# Single edits to a minibinder against an SRPBCC family protein

The target was an SRPBCC family protein from Micromonosporaceae.

Target sequence: MLSSDSFSYTVQARCARAEAVALLSDLTRQGELHPLIVRVRQLPPRPGALASYAITDRLALGPLHFPVTYQADVLVANEDEVVTVARQQPATTVRNHTRLRDEPGGVVRIDVEITLSAPAPLFGYAFRQARAAHLGLASRLGATLEGHAD

Starting binder sequence: MTIEEVLEYLIKNHGNSALASVAGYLAAGGDDFDALEKFLRNYDYKSDFPNDSDEDLQDFKDALLLLVKLTREAR

Folding the sequences together gives this model.
Amino acid sequence: MLSSDSFSYTVQARCARAEAVALLSDLTRQGELHPLIVRVRQLPPRPGALASYAITDRLALGPLHFPVTYQADVLVANEDEVVTVARQQPATTVRNHTRLRDEPGGVVRIDVEITLSAPAPLFGYAFRQARAAHLGLASRLGATLEGHAD
Amino acid sequence: MTIEEVLEYLIKNHGNSALASVAGYLAAGGDDFDALEKFLRNYDYKSDFPNDSDEDLQDFKDALLLLVKLTREAR
């Protein structure tokens, strides 16, 4: 049995909207945002995808460290929105629907909706972890887009 | 078999992509082992792995169940 639910968050950043789309739609740049990612390899696009990738995370189970690889597709990427889907075996998907619009002062408003589908025993914990991780990444997204070098 | 040996077996024989959601759950501290075991026993593996033989899918299922069992015992 699979369970599914969504959560949302908003990021505002002083940047060009095209730069935000470029970052969000180029999954080879996800290591700038996600500390567990150790490798992203571009694949031939799957049917219906603009781009497809294999993403490798390094996970830890107690003292043991090991790689896991999952697939991700960019389905939509234009000035208004970016849509991606990550798929993990068995039976887990994460859909990211990001909408962008301009605000006064050179600010781009970025509204992100994450939809998780996962096996029921994994879902509640996975959803809480995904929500916490993505909310924790919101400031990193803003900072990366604003391009501060310290 | 140890947890490390089962993980190495799974990665070598079935691929690290094939276990990703279970491994992610366990690595994040997931502990509903009874529900996870029930899911793994009843899951339709052919839906995710339509080109794998029934023997390979049974081996994969058994290895995942062993990983869960050993993780439970270590906690």
């Amino acid at each position: 049995m699979l369970s599914s639910d969504s959560f949302s968050y908003t990021v505002q950043a002083r940047c060009a909207r095209a730069e935000a789309v470029a970052l969000l739609s180029d999954l080879t740049r996800q290591g700038e945002l996600h500390p567990l990612i150790v490798r992203v390899r571009q694949l031939p696009p799957r049917p219906g995808a603009l781009a497809s990738y294999a993403i490798t995370d390094r996970l830890a189970l107690g003292p043991l460290h090991f790689p896991v690889t999952y697939q991700a597709d960019v389905l939509v990427a234009n000035e208004d929105e970016v849509v991606t889907v990550a798929r993990q075996q068995p039976a887990t998907t994460v859909r990211n629907h990001t909408r962008l619009r301009d605000e006064p002062g050179g600010v781009v408003r970025i509204d992100v909706e994450i939809t998780l589908s996962a096996p029921a025993p994994l879902f509640g914990y996975a959803f809480r972890q995904a929500r916490a991780a993505h909310l924790g990444l919101a400031s990193r997204l803003g900072a990366t887009l604003e391009g501060h070098a310290d | 078999m140890t947890i490390e040996e089962v993980l190495e077996y799974l990665i070598k024989n079935h691929g690290n992509s094939a276990l990703a959601s279970v491994a992610g759950y366990l690595a994040a501290g997931g502990d509903d082992f009874d529900a996870l075991e029930k899911f793994l026993r009843n899951y339709d593996y052919k839906s995710d792995f339509p080109n794998d033989s029934d023997e390979d899918l049974q081996d994969f299922k058994d290895a995942l169940l062993l990983l869960v069992k050993l993780t439970r015992e270590a906690r």

All structures and binding effects described here were predicted by computation, and experiments might show otherwise.

## 1. A20I

The starting design served as the first template. In binder helix 2, isoleucine replaced A20, which lay against target Q88 and shared a backbone hydrogen bond with target Q89. The edit was predicted to be severely damaging. No reliable binding mode emerged, perhaps because a branched side chain could not fit where the backbones came so close.

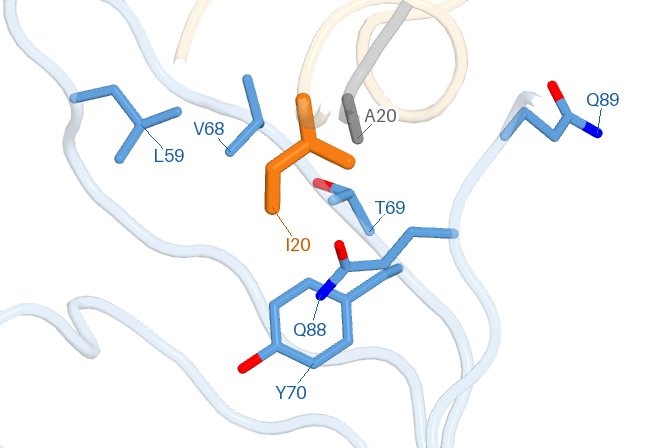
A20I, with the old side chain in gray, the new one in orange and target residues, including V68, Q88 and Q89, in blue. Throughout, dashed lines are the polar contacts of just the one model drawn; the text counts only contacts that most of the models share.

## 2. A28V

Binder A28, which touched target Y125 and hydrogen-bonded to it through the helix 2 backbone, became valine. This candidate's edit was predicted to be very harmful. The binder could not be placed with confidence, suggesting that the added bulk interfered with the tyrosine's approach.

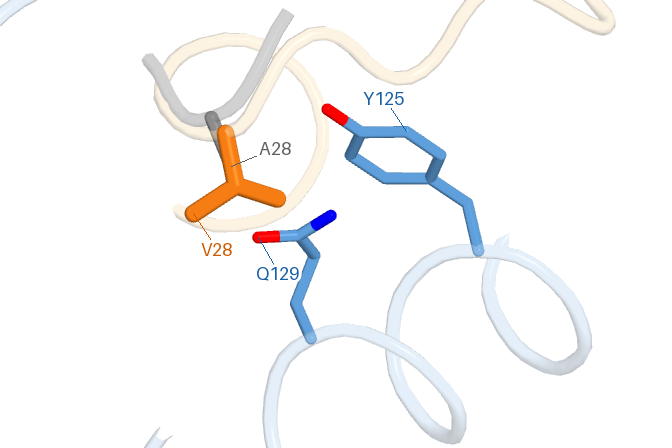
A28V beside target Y125 and Q129.

## 3. F39N

Asparagine replaced binder F39, a helix 3 residue resting on target P119 and P121. The change was predicted to be highly damaging, and the modelled complex became uncertain. Aromatic rings stack well on prolines, and a small polar amide probably could not supply that packing.

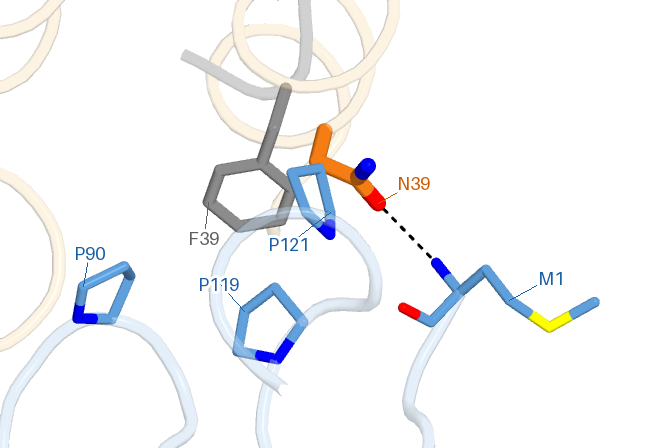
F39N with target P90, P119 and P121.

## 4. A35V

Binder A35, also in helix 3 and in contact with target P121, was enlarged to valine. This was predicted to be harmful, though less so than the preceding edits. The candidate had no dependable docked structure, so crowding against the proline remained only a possible cause.

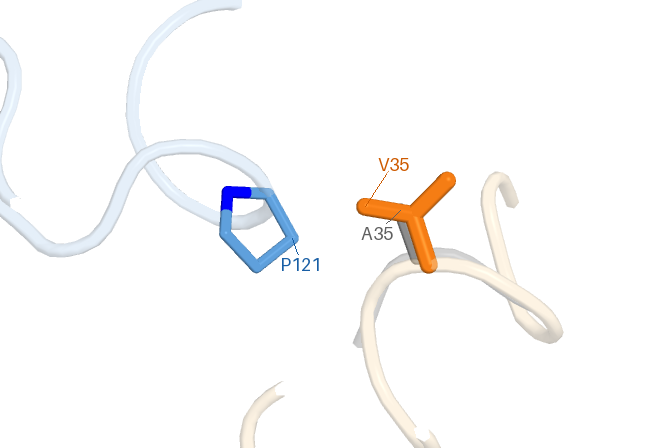
A35V next to target P121.

## 5. N16Q

Binder loop residue N16 lay against target P67 and V68 and hydrogen-bonded to target T69. Lengthening it to glutamine was predicted to be strongly damaging. No convincing complex was obtained, and the extra methylene may have carried the amide out of reach of its partner in this binding arrangement.

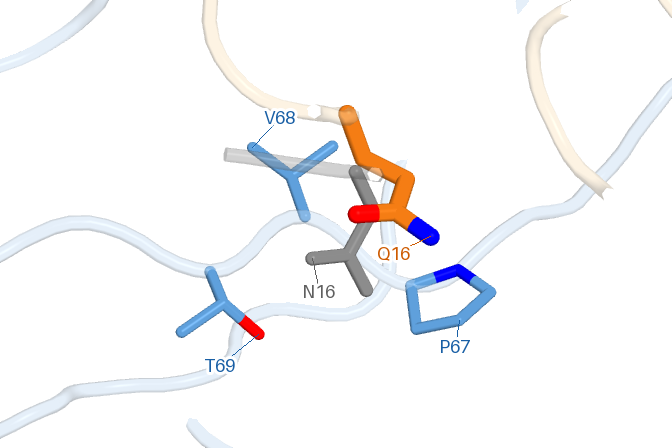
N16Q with target P67, V68 and T69.

## 6. L19F

Phenylalanine replaced binder L19, a helix 2 residue that only grazed target V68 and Q89. The edit was predicted to be highly advantageous, and this candidate became the template.

F19 itself made only marginal contact with target V68, Q89 and P90. Around it, binder N16 gained a backbone hydrogen bond with target T69, and binder A20 and S21 gained packing on target V68 and Q88, respectively, while binder D48 lost its packing on target Q89. The ring may have helped indirectly, by seating its neighbors better.

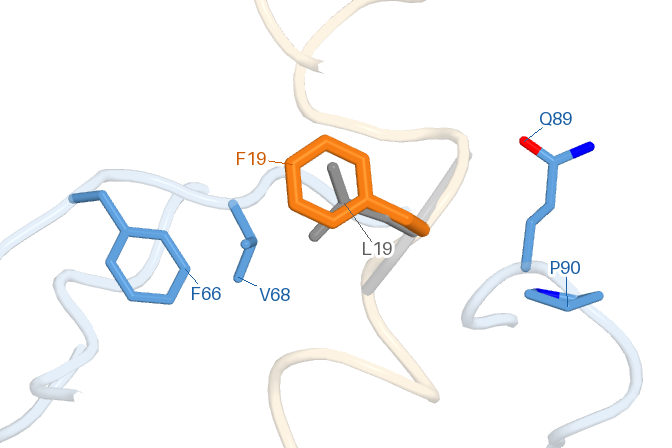
L19F among target F66, V68, Q89 and P90.

## 7. A27P

Binder A27, which contacted target L59 from helix 2, became proline. Relative to the L19F template, the edit was predicted to be very harmful, and the binder's position was left unresolved. Proline lacks a backbone amide hydrogen and probably distorted this end of the helix.

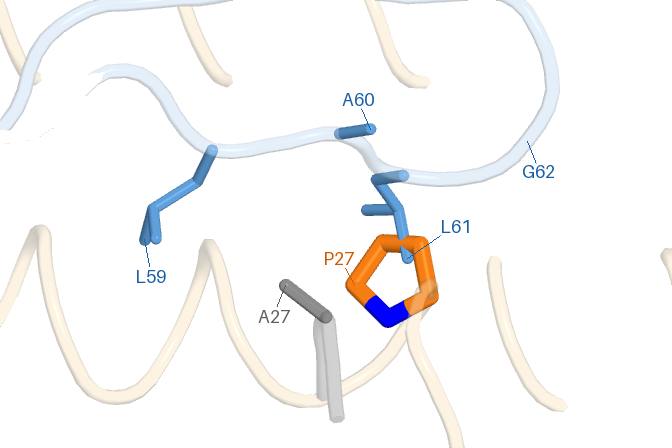
A27P laid onto the template's pose, near target L59, A60 and L61.

## 8. D48E

Glutamate replaced binder loop residue D48, which touched target P90 and hydrogen-bonded to the backbone of target A91 and, through its own backbone, to target Q89. The edit was predicted to be helpful and joined L19F in the template.

E48 kept the P90 and A91 contacts, packed against Q89 and now hydrogen-bonded to it through its side chain. The backbone of binder G30 also gained a hydrogen bond to target Y125. The longer side chain plausibly let the same acidic group engage more of the target loop.

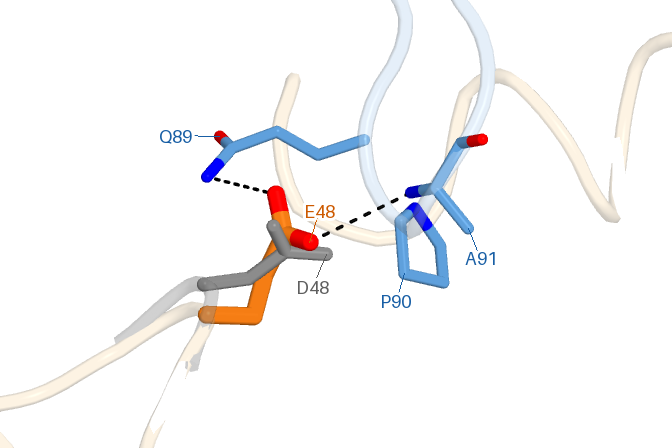
D48E with target Q89, P90 and A91.

## 9. L26V

Binder L26, in helix 2 and scarcely in contact with target L61, was shortened to valine. This was predicted to be severely damaging, with no trustworthy placement of the binder. So slight a contact did not explain the result, although leucine may have supported the binder's own fold.

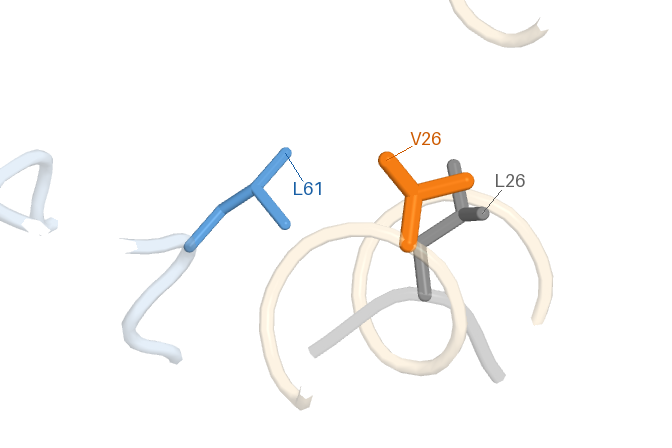
L26V superimposed on the template's pose, beside target L61.

## 10. S17P

Proline replaced binder S17, which sat at the start of helix 2 and brushed target T69 and Q89. The predicted effect was very harmful. P17 lightly touched target P67 and V68, and binder F39 gained packing on target P121. However, binder N16 lost its contact with target P67 and its backbone hydrogen bond with target T69, and binder A20 left target V68. The rigid ring probably disturbed the adjoining backbone.

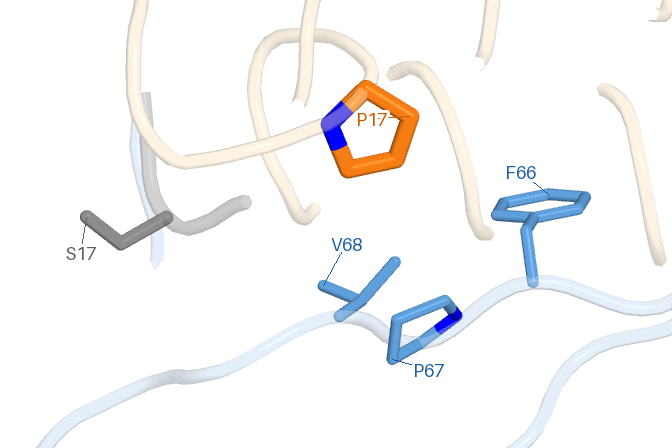
S17P near target F66, P67 and V68, with the old binder laid onto the new pose.

## 11. A28E

Binder A28, whose backbone hydrogen-bonded to target Y125, became glutamate. The edit was predicted to be strongly damaging. E28 packed against Y125, formed a salt bridge with target R128 and hydrogen-bonded to target Q129, but the binder shifted. Helix 1 rearranged its contacts on target L64 and F66, and binder N16 left target V68. Together with A28V, this suggested that a small side chain mattered more here than added polar contacts.

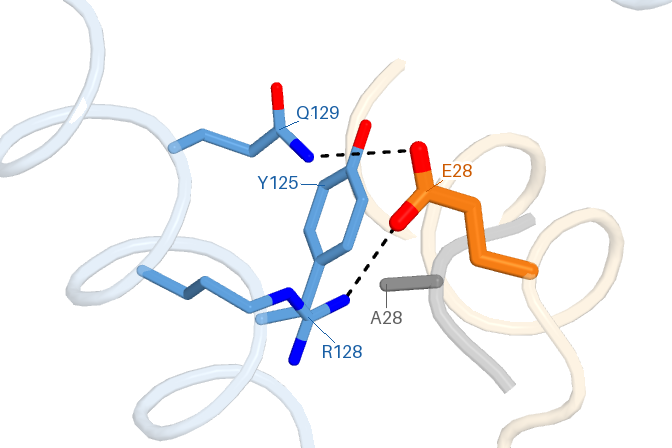
A28E with target Y125, R128 and Q129, the old binder overlaid on the new pose.

## 12. L26Y

In this candidate, tyrosine replaced binder L26 at its faint contact with target L61. The change was predicted to be highly damaging and yielded no well-defined complex. Since both a smaller and a larger residue fared badly, leucine's particular shape may have been needed for packing within the binder.

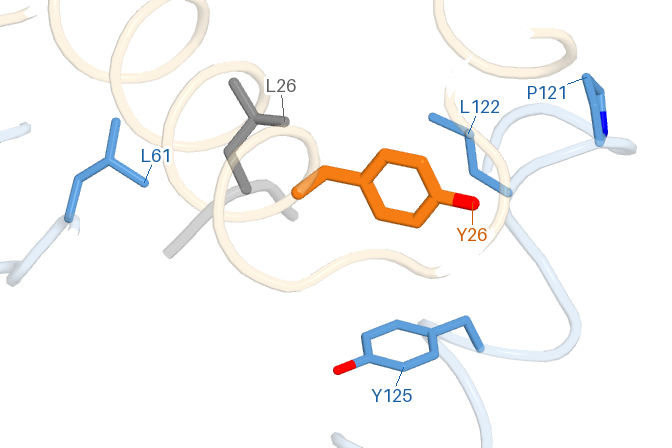
L26Y laid onto the template's pose, with target L61, P121, L122 and Y125.

## 13. Y43H

Binder loop residue Y43, which rested on target P90 and A91, became histidine. The edit was predicted to be tolerated, with essentially no change, and was not carried forward. H43 retained the P90 contact, binder F39 gained packing on target P90 and A91, and binder E48 lost its hydrogen bond to target Q89. A smaller aromatic ring seemed sufficient, perhaps with F39 compensating.

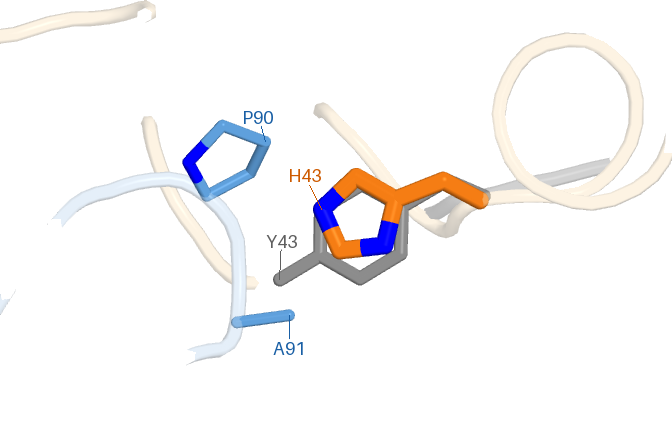
Y43H against target P90 and A91.

## 14. A23E

Glutamate replaced binder A23, which faced and touched target F66 from helix 2. This was predicted to be very harmful. E23 contacted target F66 and V68, and binder F19 and A20 gained packing along target Q88 to P90, but binder N16 lost its hold on target P67 and its backbone hydrogen bond with target T69. Burying a charge against nonpolar residues probably cost more than the extra packing returned.

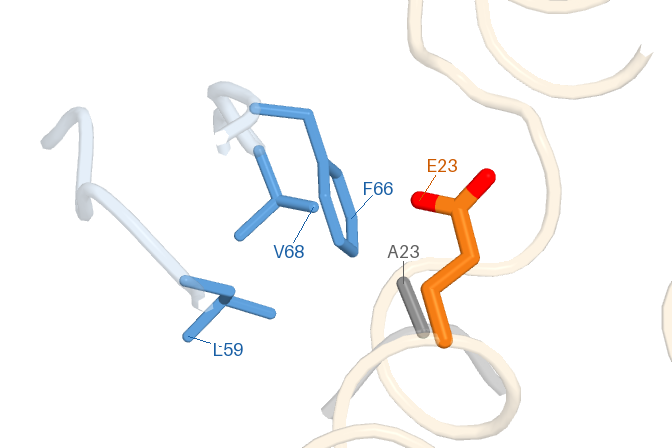
A23E with target L59, F66 and V68.

## 15. I3F

Binder I3, a helix 1 residue lying against target L64, became phenylalanine. The edit was predicted to be severely damaging. F3 found no consistent partner on the target, and the binder shifted, bringing its L7 and E8 onto target L64 and its I11 onto target F66. Binder N16 lost its packing on target V68 and its backbone hydrogen bond with target T69, losses that the new contacts apparently did not offset.

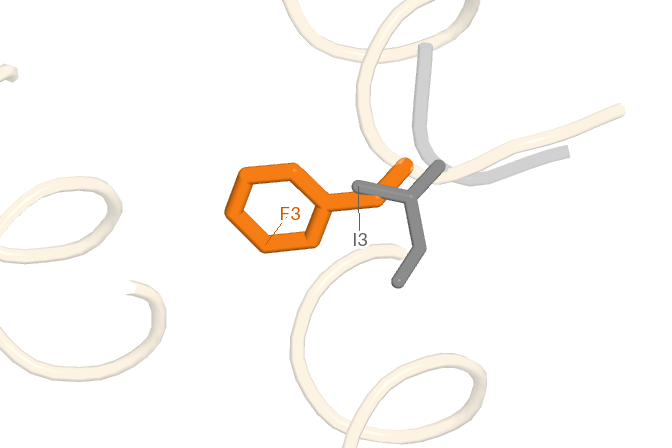
I3F with the old binder laid onto the new pose and no target residue close enough to be drawn.

## 16. A18F

Phenylalanine replaced binder A18, a helix 2 residue at the fringe of target Q89 and P90. The edit was predicted to be advantageous, and the template became L19F/D48E/A18F.

F18 packed against both residues and formed a backbone hydrogen bond with Q89. The binder shifted, so that its L7 and I11 took over target L64 from I3 and E4, and I11 replaced L7 on target F66. Similar helix 1 rearrangements had accompanied A28E and I3F, so the benefit more likely came from the way F18 engaged the target loop.

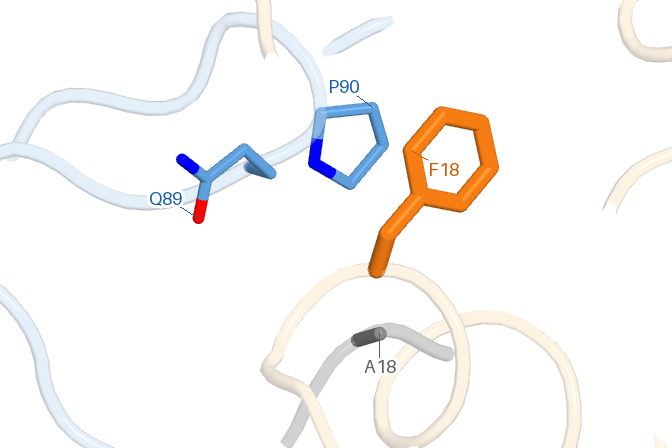
A18F with target Q89 and P90, the old binder superimposed on the new pose.

## 17. Y43K

Binder Y43, which now touched target P90 and hydrogen-bonded to the backbone of target A91, became lysine. The change was predicted to be very harmful, and no credible binding mode remained. Given that histidine had been tolerated in an earlier template, the position appeared to need a flat ring against the proline, which a flexible, charged chain could not provide.

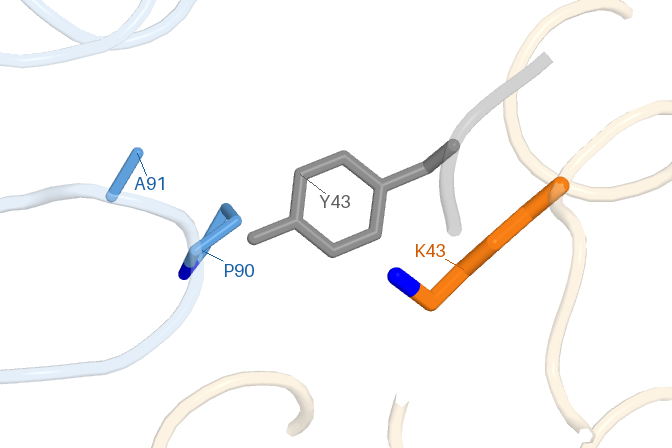
Y43K beside target P90 and A91.

## 18. Y25F

This edit removed the hydroxyl from binder Y25, which lay against target L122 and Y125 from helix 2. It was predicted to be harmful. F25 kept the same partners, so the contacts did not account for the outcome. The hydroxyl may have suited a partly exposed site or served the binder's own structure.

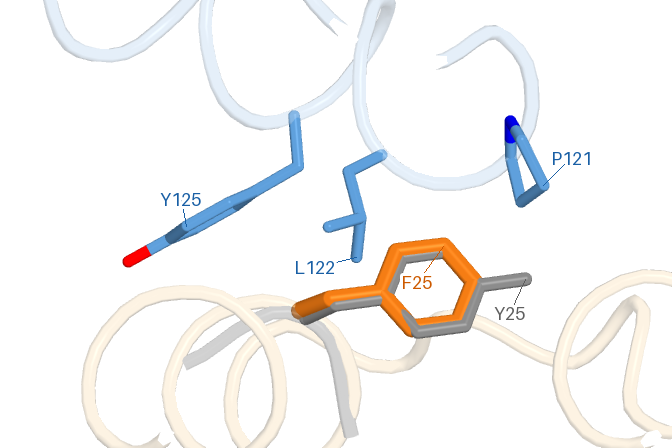
Y25F with target P121, L122 and Y125.

## 19. N16H

Histidine replaced binder N16, which in this template only skimmed target F66 and V68. The edit was predicted to be harmless but brought no clear gain, and the template was kept. H16 made only glancing contact with target V68. The contrast with N16Q may have reflected the position's reduced role after the binder shifted, although both the substituted residue and the template differed.

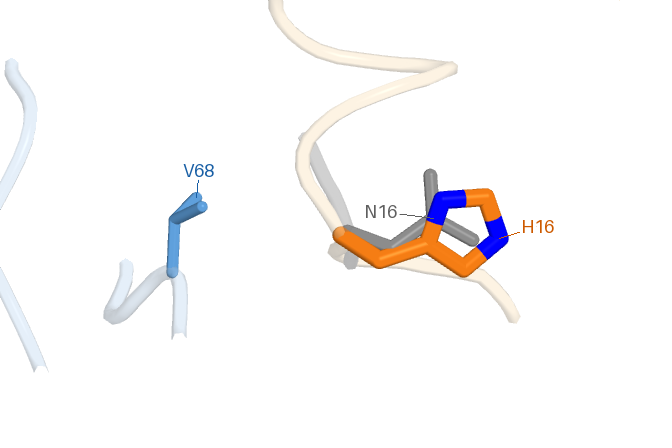
N16H near target V68.

## The best design and what the predictions favored

The best design was A18F/L19F/D48E. Together, these edits were predicted to be highly advantageous relative to the start, and the interface was modelled with confidence.

Final binder sequence: MTIEEVLEYLIKNHGNSFFASVAGYLAAGGDDFDALEKFLRNYDYKSEFPNDSDEDLQDFKDALLLLVKLTREAR

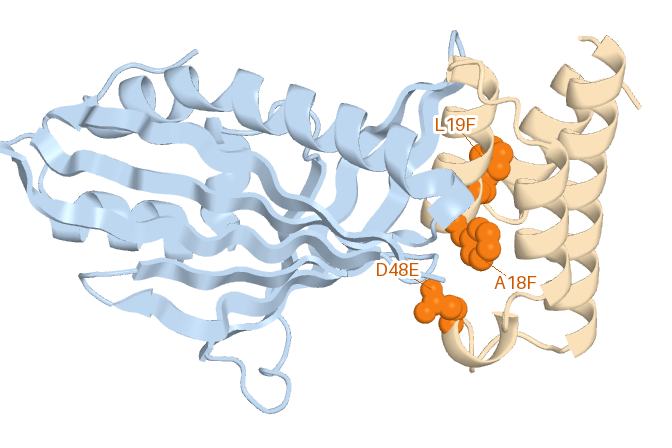
The whole final complex, with the target in pale blue, the binder in pale orange and the side chains that differ from the start as orange spheres.

The predictions favored a binder that surrounded the target's Q89–P90–A91 loop with aromatic rings and hydrogen bonds. Binder F18, F39 and Y43 packed on target P90, and binder F18, E48 and F49 on target Q89. Binder S17 and F18 hydrogen-bonded to Q89, while binder Y43 and E48 reached the A91 backbone. Phenylalanine was preferred at binder positions 18, 19 and 39, a ring at 43, and glutamate over aspartate at 48.

Largely nonpolar patches carried the rest of the modelled interface. Target L61, L64 and F66 were covered by binder L7, I11, F19, A20 and A23. Target P119, P121, L122 and Y125 were met by binder F39, Y25 and A28, with tyrosine preferred over phenylalanine at position 25.

In the templates tested, the predictions disfavored larger replacements for binder alanines 20, 28 and 35, charged residues at 23, 28 and 43, proline at 17 and 27 in helix 2, and phenylalanine at 3. They also favored keeping binder L26 despite its minimal contact with the target. Added contacts, even a salt bridge, did not by themselves ensure better predicted binding.